# Reading a Mixed Surface: A Minibinder against an HK97 gp10 Family Phage Protein

The target is an HK97 gp10 family phage protein from Pseudomonas, and the site poses a familiar problem in recognition: greasy and positively charged side chains lie close together. A binder must bury the first without leaving the second unanswered, and it must also fit a tight loop that offers few large side chains to grip. The binder here is an 83-residue helical minibinder.

The structures and the effects on binding are all computed, plausible estimates from a prediction model, with nothing measured.

Target sequence: MATERAEAHKQVLSALDAACEGYAMEAQATSTEYHEKALARAEAASSDPKKKFVPLVIMIRRKEPTSTTSLSIEILWARRFPMKQEGRIRLITSAIAKGKHNHYSRRSIGSGPAWFEELFPEYEPRLTARRSLIKANRQARQTLNKNHRANS

Starting binder sequence: MSEYDEDSFDEVFRLLQAVLGALFNGYLEELTPREREIFRQMKARPPETRKLVREFARKRGEDEEVEEFLEALEEAFEEYDVE

This is the structural model for those sequences.
């Protein structure tokens, strides 16, 4: 009885984690699609064939579970820019803070290349949809785990 | 040192990120007056700016990423004036 309930609880939490990973995979596919379009736009906008950078990227950041935390997945916009270090060019990626909201506004990103005005509204709603699914999933997990501990 | 509101720091950091993006990727004409102003203000006080950025990053556990950002920012302070 108690052991069967504990096993069922673990199975439900595992299924929620698997679904969360699925949402992250969908966000990654969106990121890949965005990157392909952004790269084409950046290359079309530049006469310098050596500038093959996408200056604004989508980043999926995974925070692994610890003894006190569960899986956390963030879907972020980030800036990417070249920097010369030790005689080399290195791409630096710097995540843009989303704050407390589940979405970015265009203004919260700040300035970017002119073509970003077209791509941001195409992609940000798709990212927000996945952020919302992840948020709901993590809240459900937290609630179920809290109730299980309170009744153990 | 007084504590900084996370939202106020996030705004300053986002503005600096935007400036660095434009400087290193060649779209300076797209910068807003606010982005230009923040860069000028922070450039005027480099040690104070560095201290503030590091303190916030420590509180958020983002030390490694912020050091790369600070290196880029310091290079930009030396190389550019933004009007």
């Amino acid at each position: 009885m108690a052991t069967e309930r504990a096993e069922a609880h673990k199975q439900v939490l595992s299924a929620l984690d698997a679904a969360c990973e699925g949402y992250a995979m969908e966000a990654q596919a969106t990121s890949t699609e965005y990157h392909e379009k952004a790269l084409a736009r950046a290359e079309a906008a530049s006469s310098d064939p050596k500038k093959k950078f996408v200056p604004l990227v989508i980043m999926i950041r995974r925070k692994e579970p610890t003894s006190t935390t569960s899986l956390s997945i963030e879907i972020l916009w980030a800036r990417r820019f070249p920097m010369k270090q030790e005689g080399r060019i290195r791409l630096i990626t710097s995540a843009i803070a989303k704050g407390k909201h589940n979405h970015y506004s265009r203004r919260s990103i700040g300035s970017g290349p002119a073509w970003f005005e077209e791509l941001f509204p195409e992609y940000e709603p798709r990212l927000t949809a996945r952020r919302s699914l992840i948020k709901a999933n993590r809240q459900a997990r937290q609630t179920l785990n809290k109730n299980h501990r309170a009744n153990s | 040192m007084s504590e900084y509101d996370e939202d106020s720091f996030d705004e300053v950091f986002r503005l600096l990120q935007a400036v660095l993006g434009a400087l290193f990727n060649g779209y300076l004409e797209e910068l807003t007056p606010r982005e230009r102003e923040i860069f000028r203000q922070m450039k005027a006080r480099p040690p104070e700016t560095r201290k503030l950025v590091r303190e916030f990053a420590r509180k958020r556990g983002e030390d490694e990423e912020v050091e790369e950002f600070l290196e880029a920012l310091e290079e930009a302070f030396e190389e550019y004036d933004v009007e």

On the target, F81, P82, M83 and I92 form the greasy part of the site, R61, R79, R80 and R90 bring positive charge, and S111, G112 and P113 belong to the loop. In the starting model, the binder's helix 1 lies over the greasy strands, Y27 and E30 meet the loop, and E68 and E71 on helix 4 face R90. Each mutant below is compared with the baseline, the best design so far.

## 1. D to E at position 10

With D to E at position 10, the binder may well bind the target more avidly, by a plain margin in the prediction. The residue sits on helix 1, near the target's A97. D10 makes only marginal contact there, whereas E10 rests against A97. The likely reason is reach: glutamate keeps the negative charge but is one carbon longer. E10 joins the baseline.

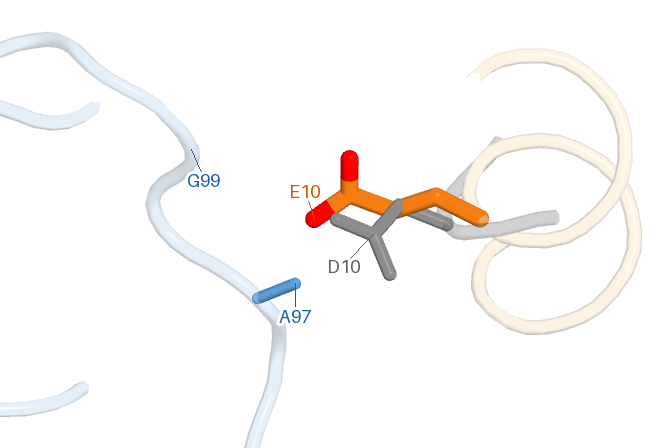
Close-up of D to E at position 10 near the target's A97 and G99, with the old side chain in gray, the new one in orange and the target's residues in blue. Here and below, any dashes link polar atoms that lie close in one sampled model; some don't hold up in repeat predictions, and the text doesn't count them.

## 2. Y to P at position 27

In the Y27P mutant, the interaction with the target is predicted to be greatly weakened. Y27 sits in the loop after helix 1, where it lies against the target's P55, G112 and P113 and hydrogen-bonds to R79. The model finds no reliable placement for the mutant, so its contacts cannot be read. Proline has neither the aromatic ring nor the hydroxyl, which probably costs both kinds of contact. Y27 stays.

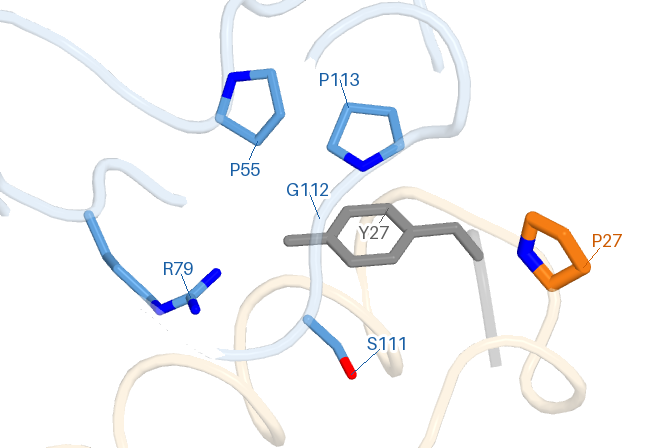
Close-up of Y to P at position 27, laid onto the earlier design's pose, with the target's P55, R79, S111, G112 and P113.

## 3. E to R at position 62

So, the E62R mutant versus the baseline: the mutant is predicted to bind far tighter. Position 62 is on helix 4, where E62 forms a salt bridge with the target's R61. The swap replaces that attraction with two like charges side by side, so the local contact does not explain the gain. Elsewhere, F24 now reaches P82 and M83 and N25 touches P82, while E10 loses A97, R14 loses I96 and Q17 loses its packing against S94. A better fit over the greasy strand may be what pays, but that is only an inference. R62 is carried forward together with E10.

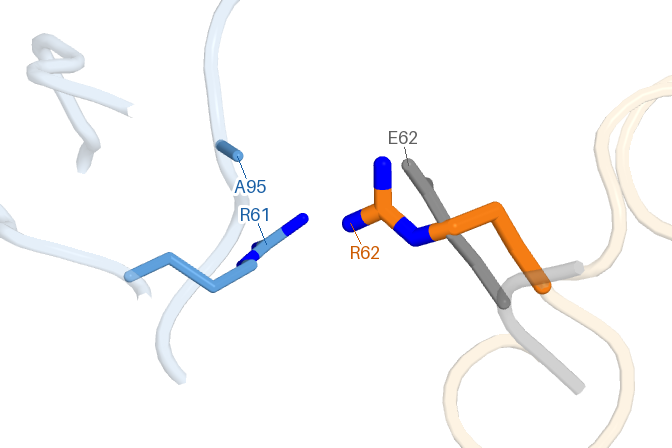
Close-up of E to R at position 62, with the target's R61 and A95.

## 4. R to K at position 62

Interface score for R62K against the target: likely much worse than that of the baseline. Lysine keeps the positive charge, and it too sits close to the target's R61, so charge alone cannot account for what arginine does here. In the mutant's model, F24 loses M83, N25 trades P82 for F53, and E71 loses its salt bridge with R90, although A72 gains F81. Those losses fit the prediction, but why so mild a swap brings them about is unclear. The baseline keeps R62.

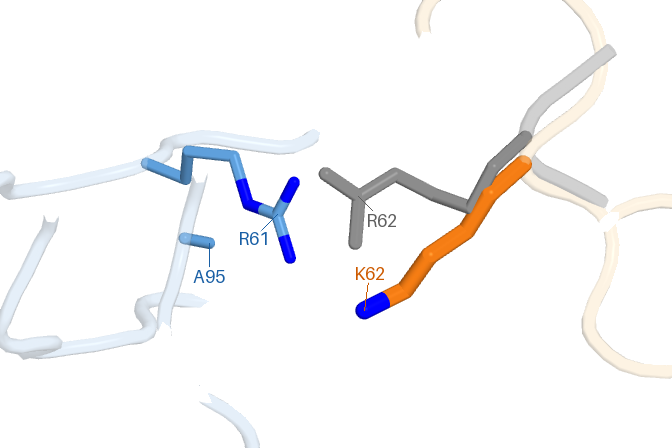
Close-up of R to K at position 62, with the target's R61 and A95.

## 5. A to Q at position 18

With A to Q at position 18, the binder may well bind the target far less avidly. A18 lies on helix 1, just grazing the target's R79 and S111. No dependable pose emerges for the mutant, so there are no new contacts to compare. Glutamine is much bulkier than alanine, and crowding in a close-fitting spot is the likeliest reason. A18 remains.

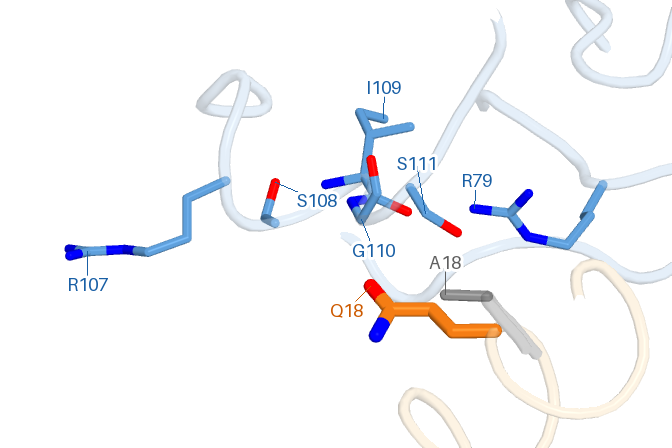
Close-up of A to Q at position 18, with the target's R79, R107, S108, I109, G110 and S111.

## 6. L to M at position 31

In the L31M mutant, the interaction with the target is predicted to be greatly weakened. This loop residue makes only slight contact with the target's S111, before and after the swap. The changes lie around it: the backbone of E30 loses its hydrogen bond to S111, F24 loses M83 and N25 loses P82, while E10 regains A97 and E30 gains G112. Methionine is close to leucine in size and greasiness but differs in shape, which may disturb the loop. The baseline is unchanged.

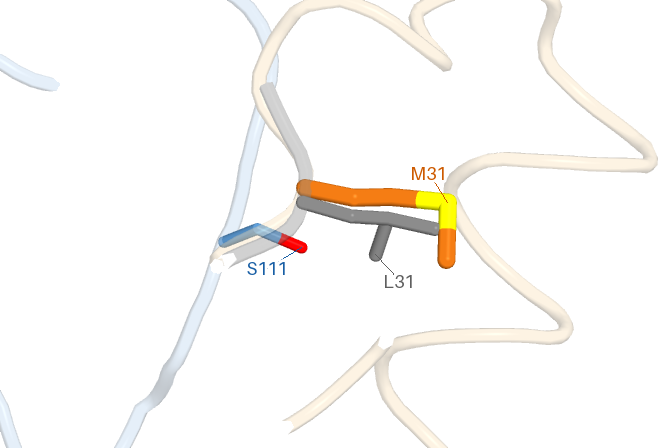
Close-up of L to M at position 31, with the target's S111.

## 7. D to E at position 81

So, the D81E mutant versus the baseline: the mutant is predicted to bind far weaker. Position 81 is in the binder's tail, without a steady target contact in either model. Charge is conserved too. In the mutant, F24 loses M83, N25 loses P82 and F69 loses F81, while E10 regains A97. The swapped residue touches none of these, so the contacts show what is lost but not why. D81 is retained.

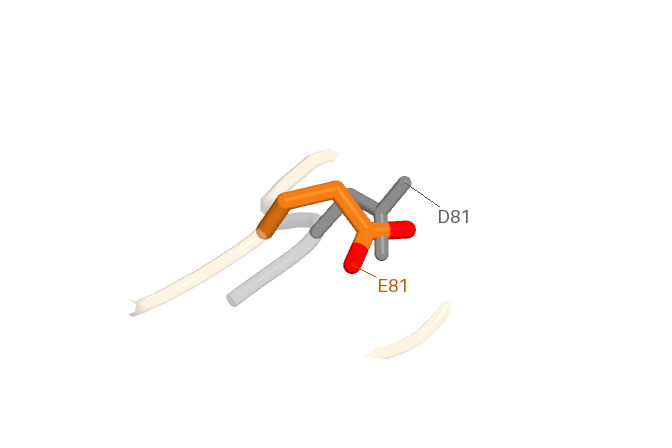
Close-up of D to E at position 81, where no target residue is near enough to be drawn.

## 8. F to P at position 24

Interface score for F24P against the target: likely much worse than that of the baseline. F24, on helix 1, covers the target's F81, P82 and M83; P24 keeps only P82. N25 next door loses both P82 and its side chain's hydrogen bond to the backbone of R80, and F69 loses F81. New contacts from E10 to A97, N25 to F53 and A72 to F81 do not appear to compensate. Proline offers less greasy surface and tends to disrupt helices, so both effects may contribute. F24 stays in the baseline.

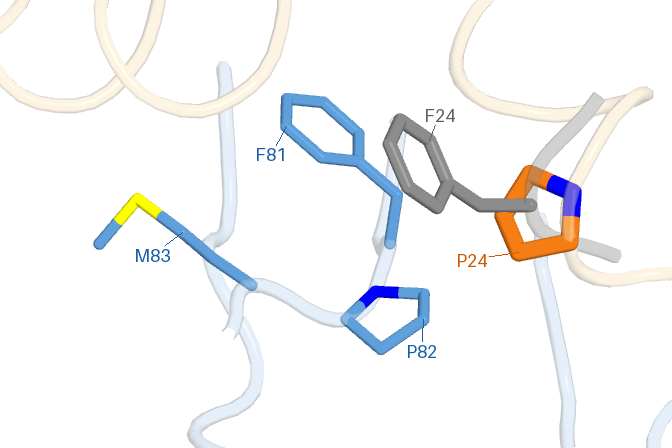
Close-up of F to P at position 24, with the target's F81, P82 and M83.

## 9. Q to L at position 17

With Q to L at position 17, the binder may well bind the target far less avidly. Q17 is on helix 1, and its side chain hydrogen-bonds to the target's S94 and to the backbone of A95. The mutant's pose is too uncertain to interpret. Leucine is similar in size but cannot form hydrogen bonds, so lost polar partners are the probable cause. Q17 is kept.

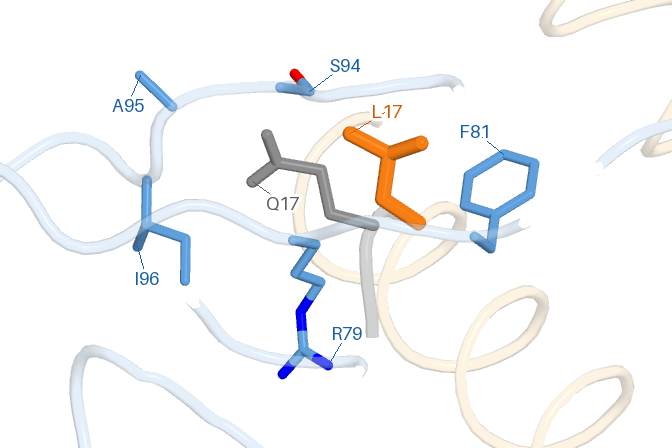
Close-up of Q to L at position 17, with the target's R79, F81, S94, A95 and I96.

## 10. E to H at position 71

In the E71H mutant, the interaction with the target is predicted to be greatly weakened. E71, on helix 4, forms a salt bridge with the target's R90. H71 instead lies against M83 and Q85, and F69 loses F81, though E10 regains A97. Histidine lacks the negative charge that answers arginine, which probably outweighs the contacts it gains. The baseline holds on to E71.

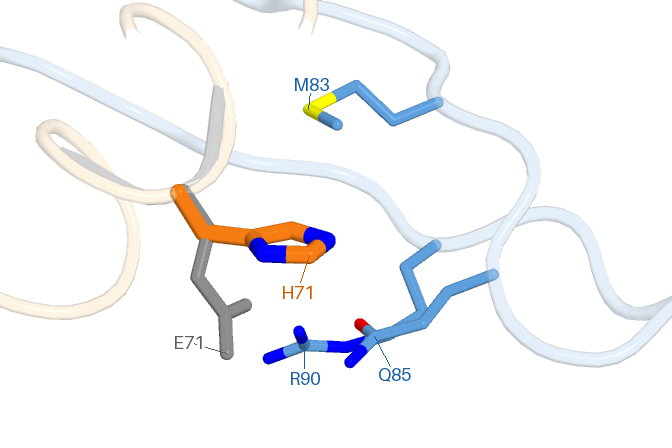
Close-up of E to H at position 71, with the target's M83, Q85 and R90.

## 11. E to M at position 68

So, the E68M mutant versus the baseline: the mutant is predicted to bind far weaker. E68 is also on helix 4, resting on the target's I92 with R90 nearby. M68 touches both, so it gains local contact. Yet N25 loses P82 and F69 loses F81, while E10 gains A97 and A72 gains F81. Losing a negative charge beside an arginine is a likely part of the cost. E68 stays.

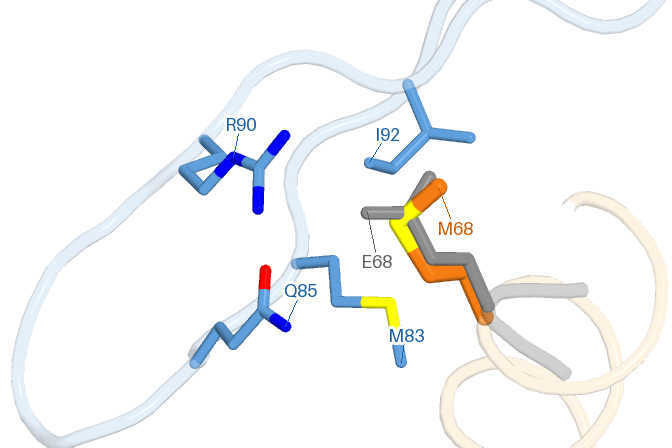
Close-up of E to M at position 68, with the target's M83, Q85, R90 and I92.

## 12. F to Y at position 24

Interface score for F24Y against the target: likely much worse than that of the baseline. Y24 keeps its contacts with the target's F81 and P82 but loses M83, even as E10 regains A97 and R14 regains I96. The ring survives, so the added hydroxyl is the suspect: a polar group is probably unwelcome in this greasy patch. F24 again remains.

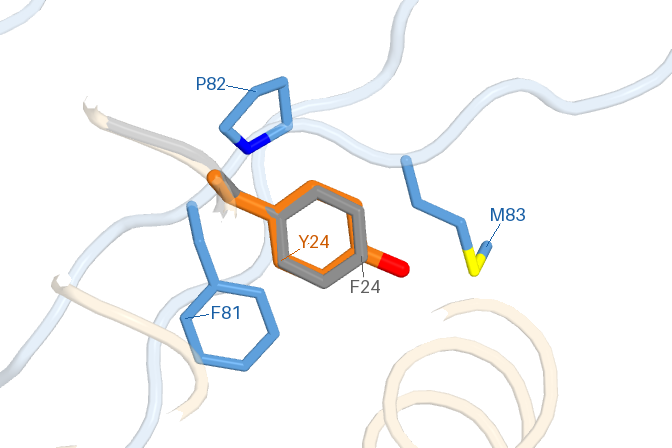
Close-up of F to Y at position 24, with the target's F81, P82 and M83.

## 13. E to D at position 68

With E to D at position 68, the binder may well bind the target about as avidly as before. D68 still rests on the target's I92 and forms a salt bridge with R90, which the baseline model does not show for E68. Q17 also gains R79, and E71 gains a hydrogen bond to Q85. The shared negative charge may explain why the two acids come out alike. With no predicted advantage, the swap is not adopted.

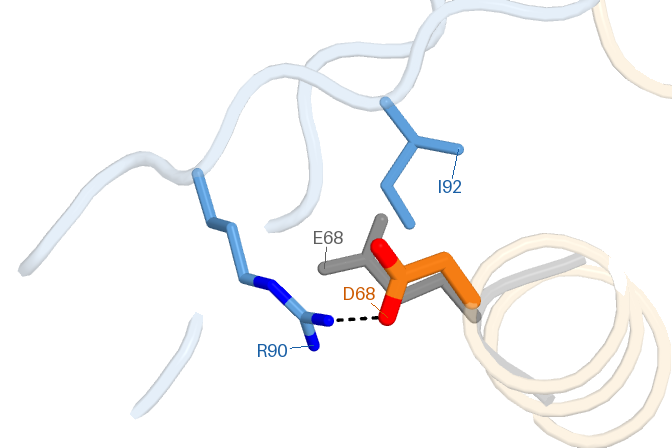
Close-up of E to D at position 68, with the target's R90 and I92.

## 14. Y to L at position 27

In the Y27L mutant, the interaction with the target is predicted to be greatly weakened. Here the loop tyrosine gives way to a greasy side chain without a ring or hydroxyl. The mutant has no trustworthy pose, but the baseline's contacts with P55, G112, P113 and R79 show what is at stake. Greasiness alone is probably not enough at this position. Y27 is retained.

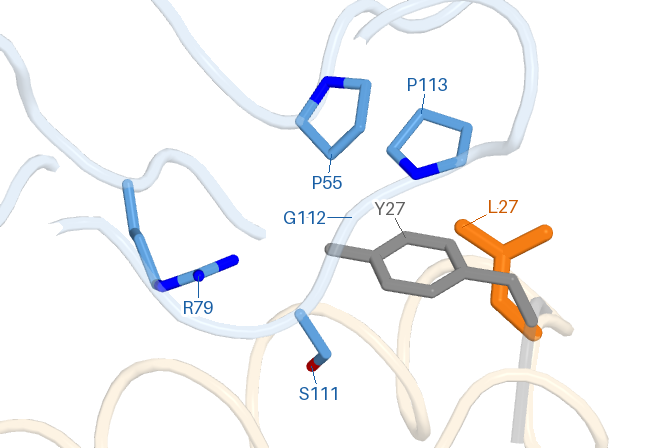
Close-up of Y to L at position 27, with the target's P55, R79, S111, G112 and P113.

## 15. L to E at position 20

So, the L20E mutant versus the baseline: the mutant is predicted to bind far weaker. L20, on helix 1, sits against the target's F81. The model cannot place the mutant with confidence. A charged side chain facing an aromatic ring is a poor exchange for a greasy one, which likely explains the drop. L20 stays.

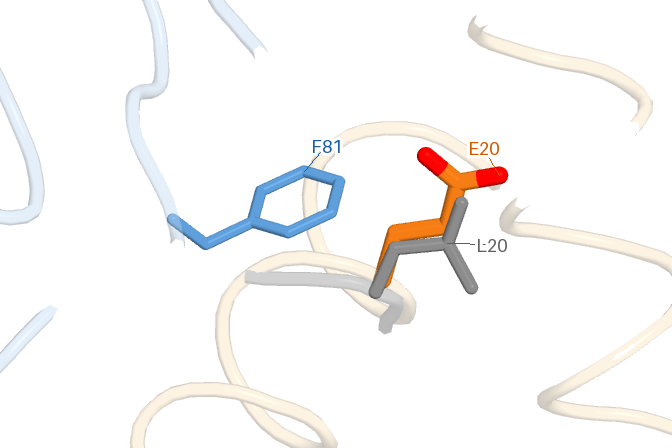
Close-up of L to E at position 20, with the target's F81.

## 16. N to D at position 25

Interface score for N25D against the target: likely much worse than that of the baseline. N25, on helix 1, touches the target's P55 and P82, and its side chain hydrogen-bonds to the backbone of R80. The mutant's placement is unresolved. Aspartate is nearly the same size, but it swaps a neutral amide for a negative charge, which probably upsets that hydrogen bond. N25 is kept.

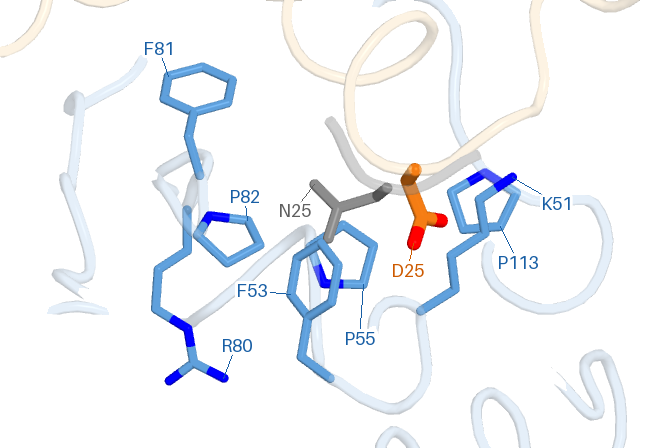
Close-up of N to D at position 25, with the target's K51, F53, P55, R80, F81, P82 and P113.

## 17. T to S at position 32

With T to S at position 32, the binder may well bind the target far less avidly. This loop residue only grazes the target's S111, and S32 does the same. The one listed change is remote: N25 loses P82. Serine lacks threonine's methyl group, but the contacts do not show why so small a loss should matter so much. T32 stays.

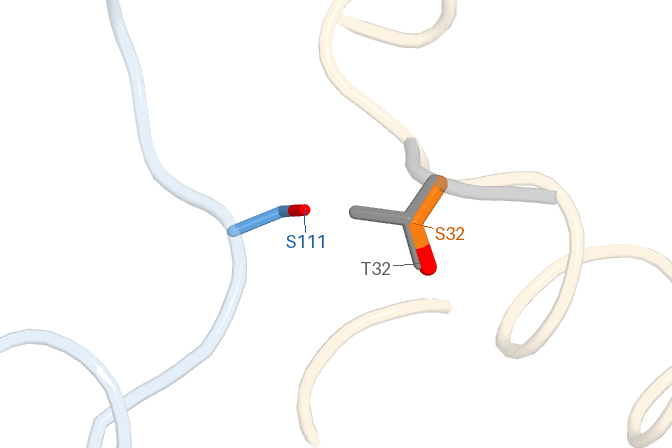
Close-up of T to S at position 32, with the target's S111.

## The final design

The overall best is the starting design with two swaps, D10E and E62R. It is predicted to bind far better than the start, and the model is confident of its interface.

Final binder sequence: MSEYDEDSFEEVFRLLQAVLGALFNGYLEELTPREREIFRQMKARPPETRKLVREFARKRGRDEEVEEFLEALEEAFEEYDVE

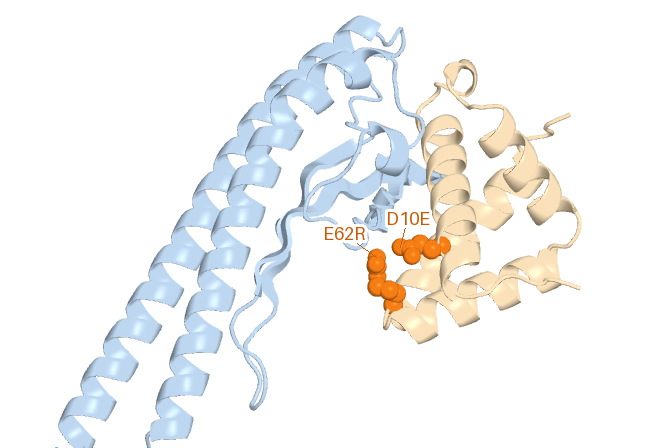
The whole final complex, with the target in pale blue, the binder in pale orange and the side chains that differ from the start as orange spheres.

## What this target wants from a binder

The predictions favor a greasy core on helix 1. Position 20 wants a greasy side chain against F81, not a charged one, and position 24 wants phenylalanine over F81, P82 and M83, since both proline and tyrosine fare far worse.

Around that core, they favor exact polar partners. Glutamine at position 17 serves S94 and the backbone of A95, and asparagine at position 25 serves the backbone of R80; leucine and aspartate, respectively, are poor substitutes. At position 27, tyrosine combines a ring for P55 and P113 with a hydrogen bond to R79, and neither proline nor leucine replaces it.

Facing R90, they favor negative charge. Position 68 accepts glutamate or aspartate but not methionine, and glutamate at position 71 is preferred to histidine. Position 10 favors glutamate over aspartate. Position 62 favors arginine over both glutamate and lysine, despite R61 nearby, for reasons the contacts leave open.

Finally, the predictions advise against bulk at position 18 and against even conservative swaps at positions 31, 32 and 81, though the contacts explain those last three poorly. E30 and E35, which both hydrogen-bond to S111, are never varied, so their importance is suggested by the model but untested.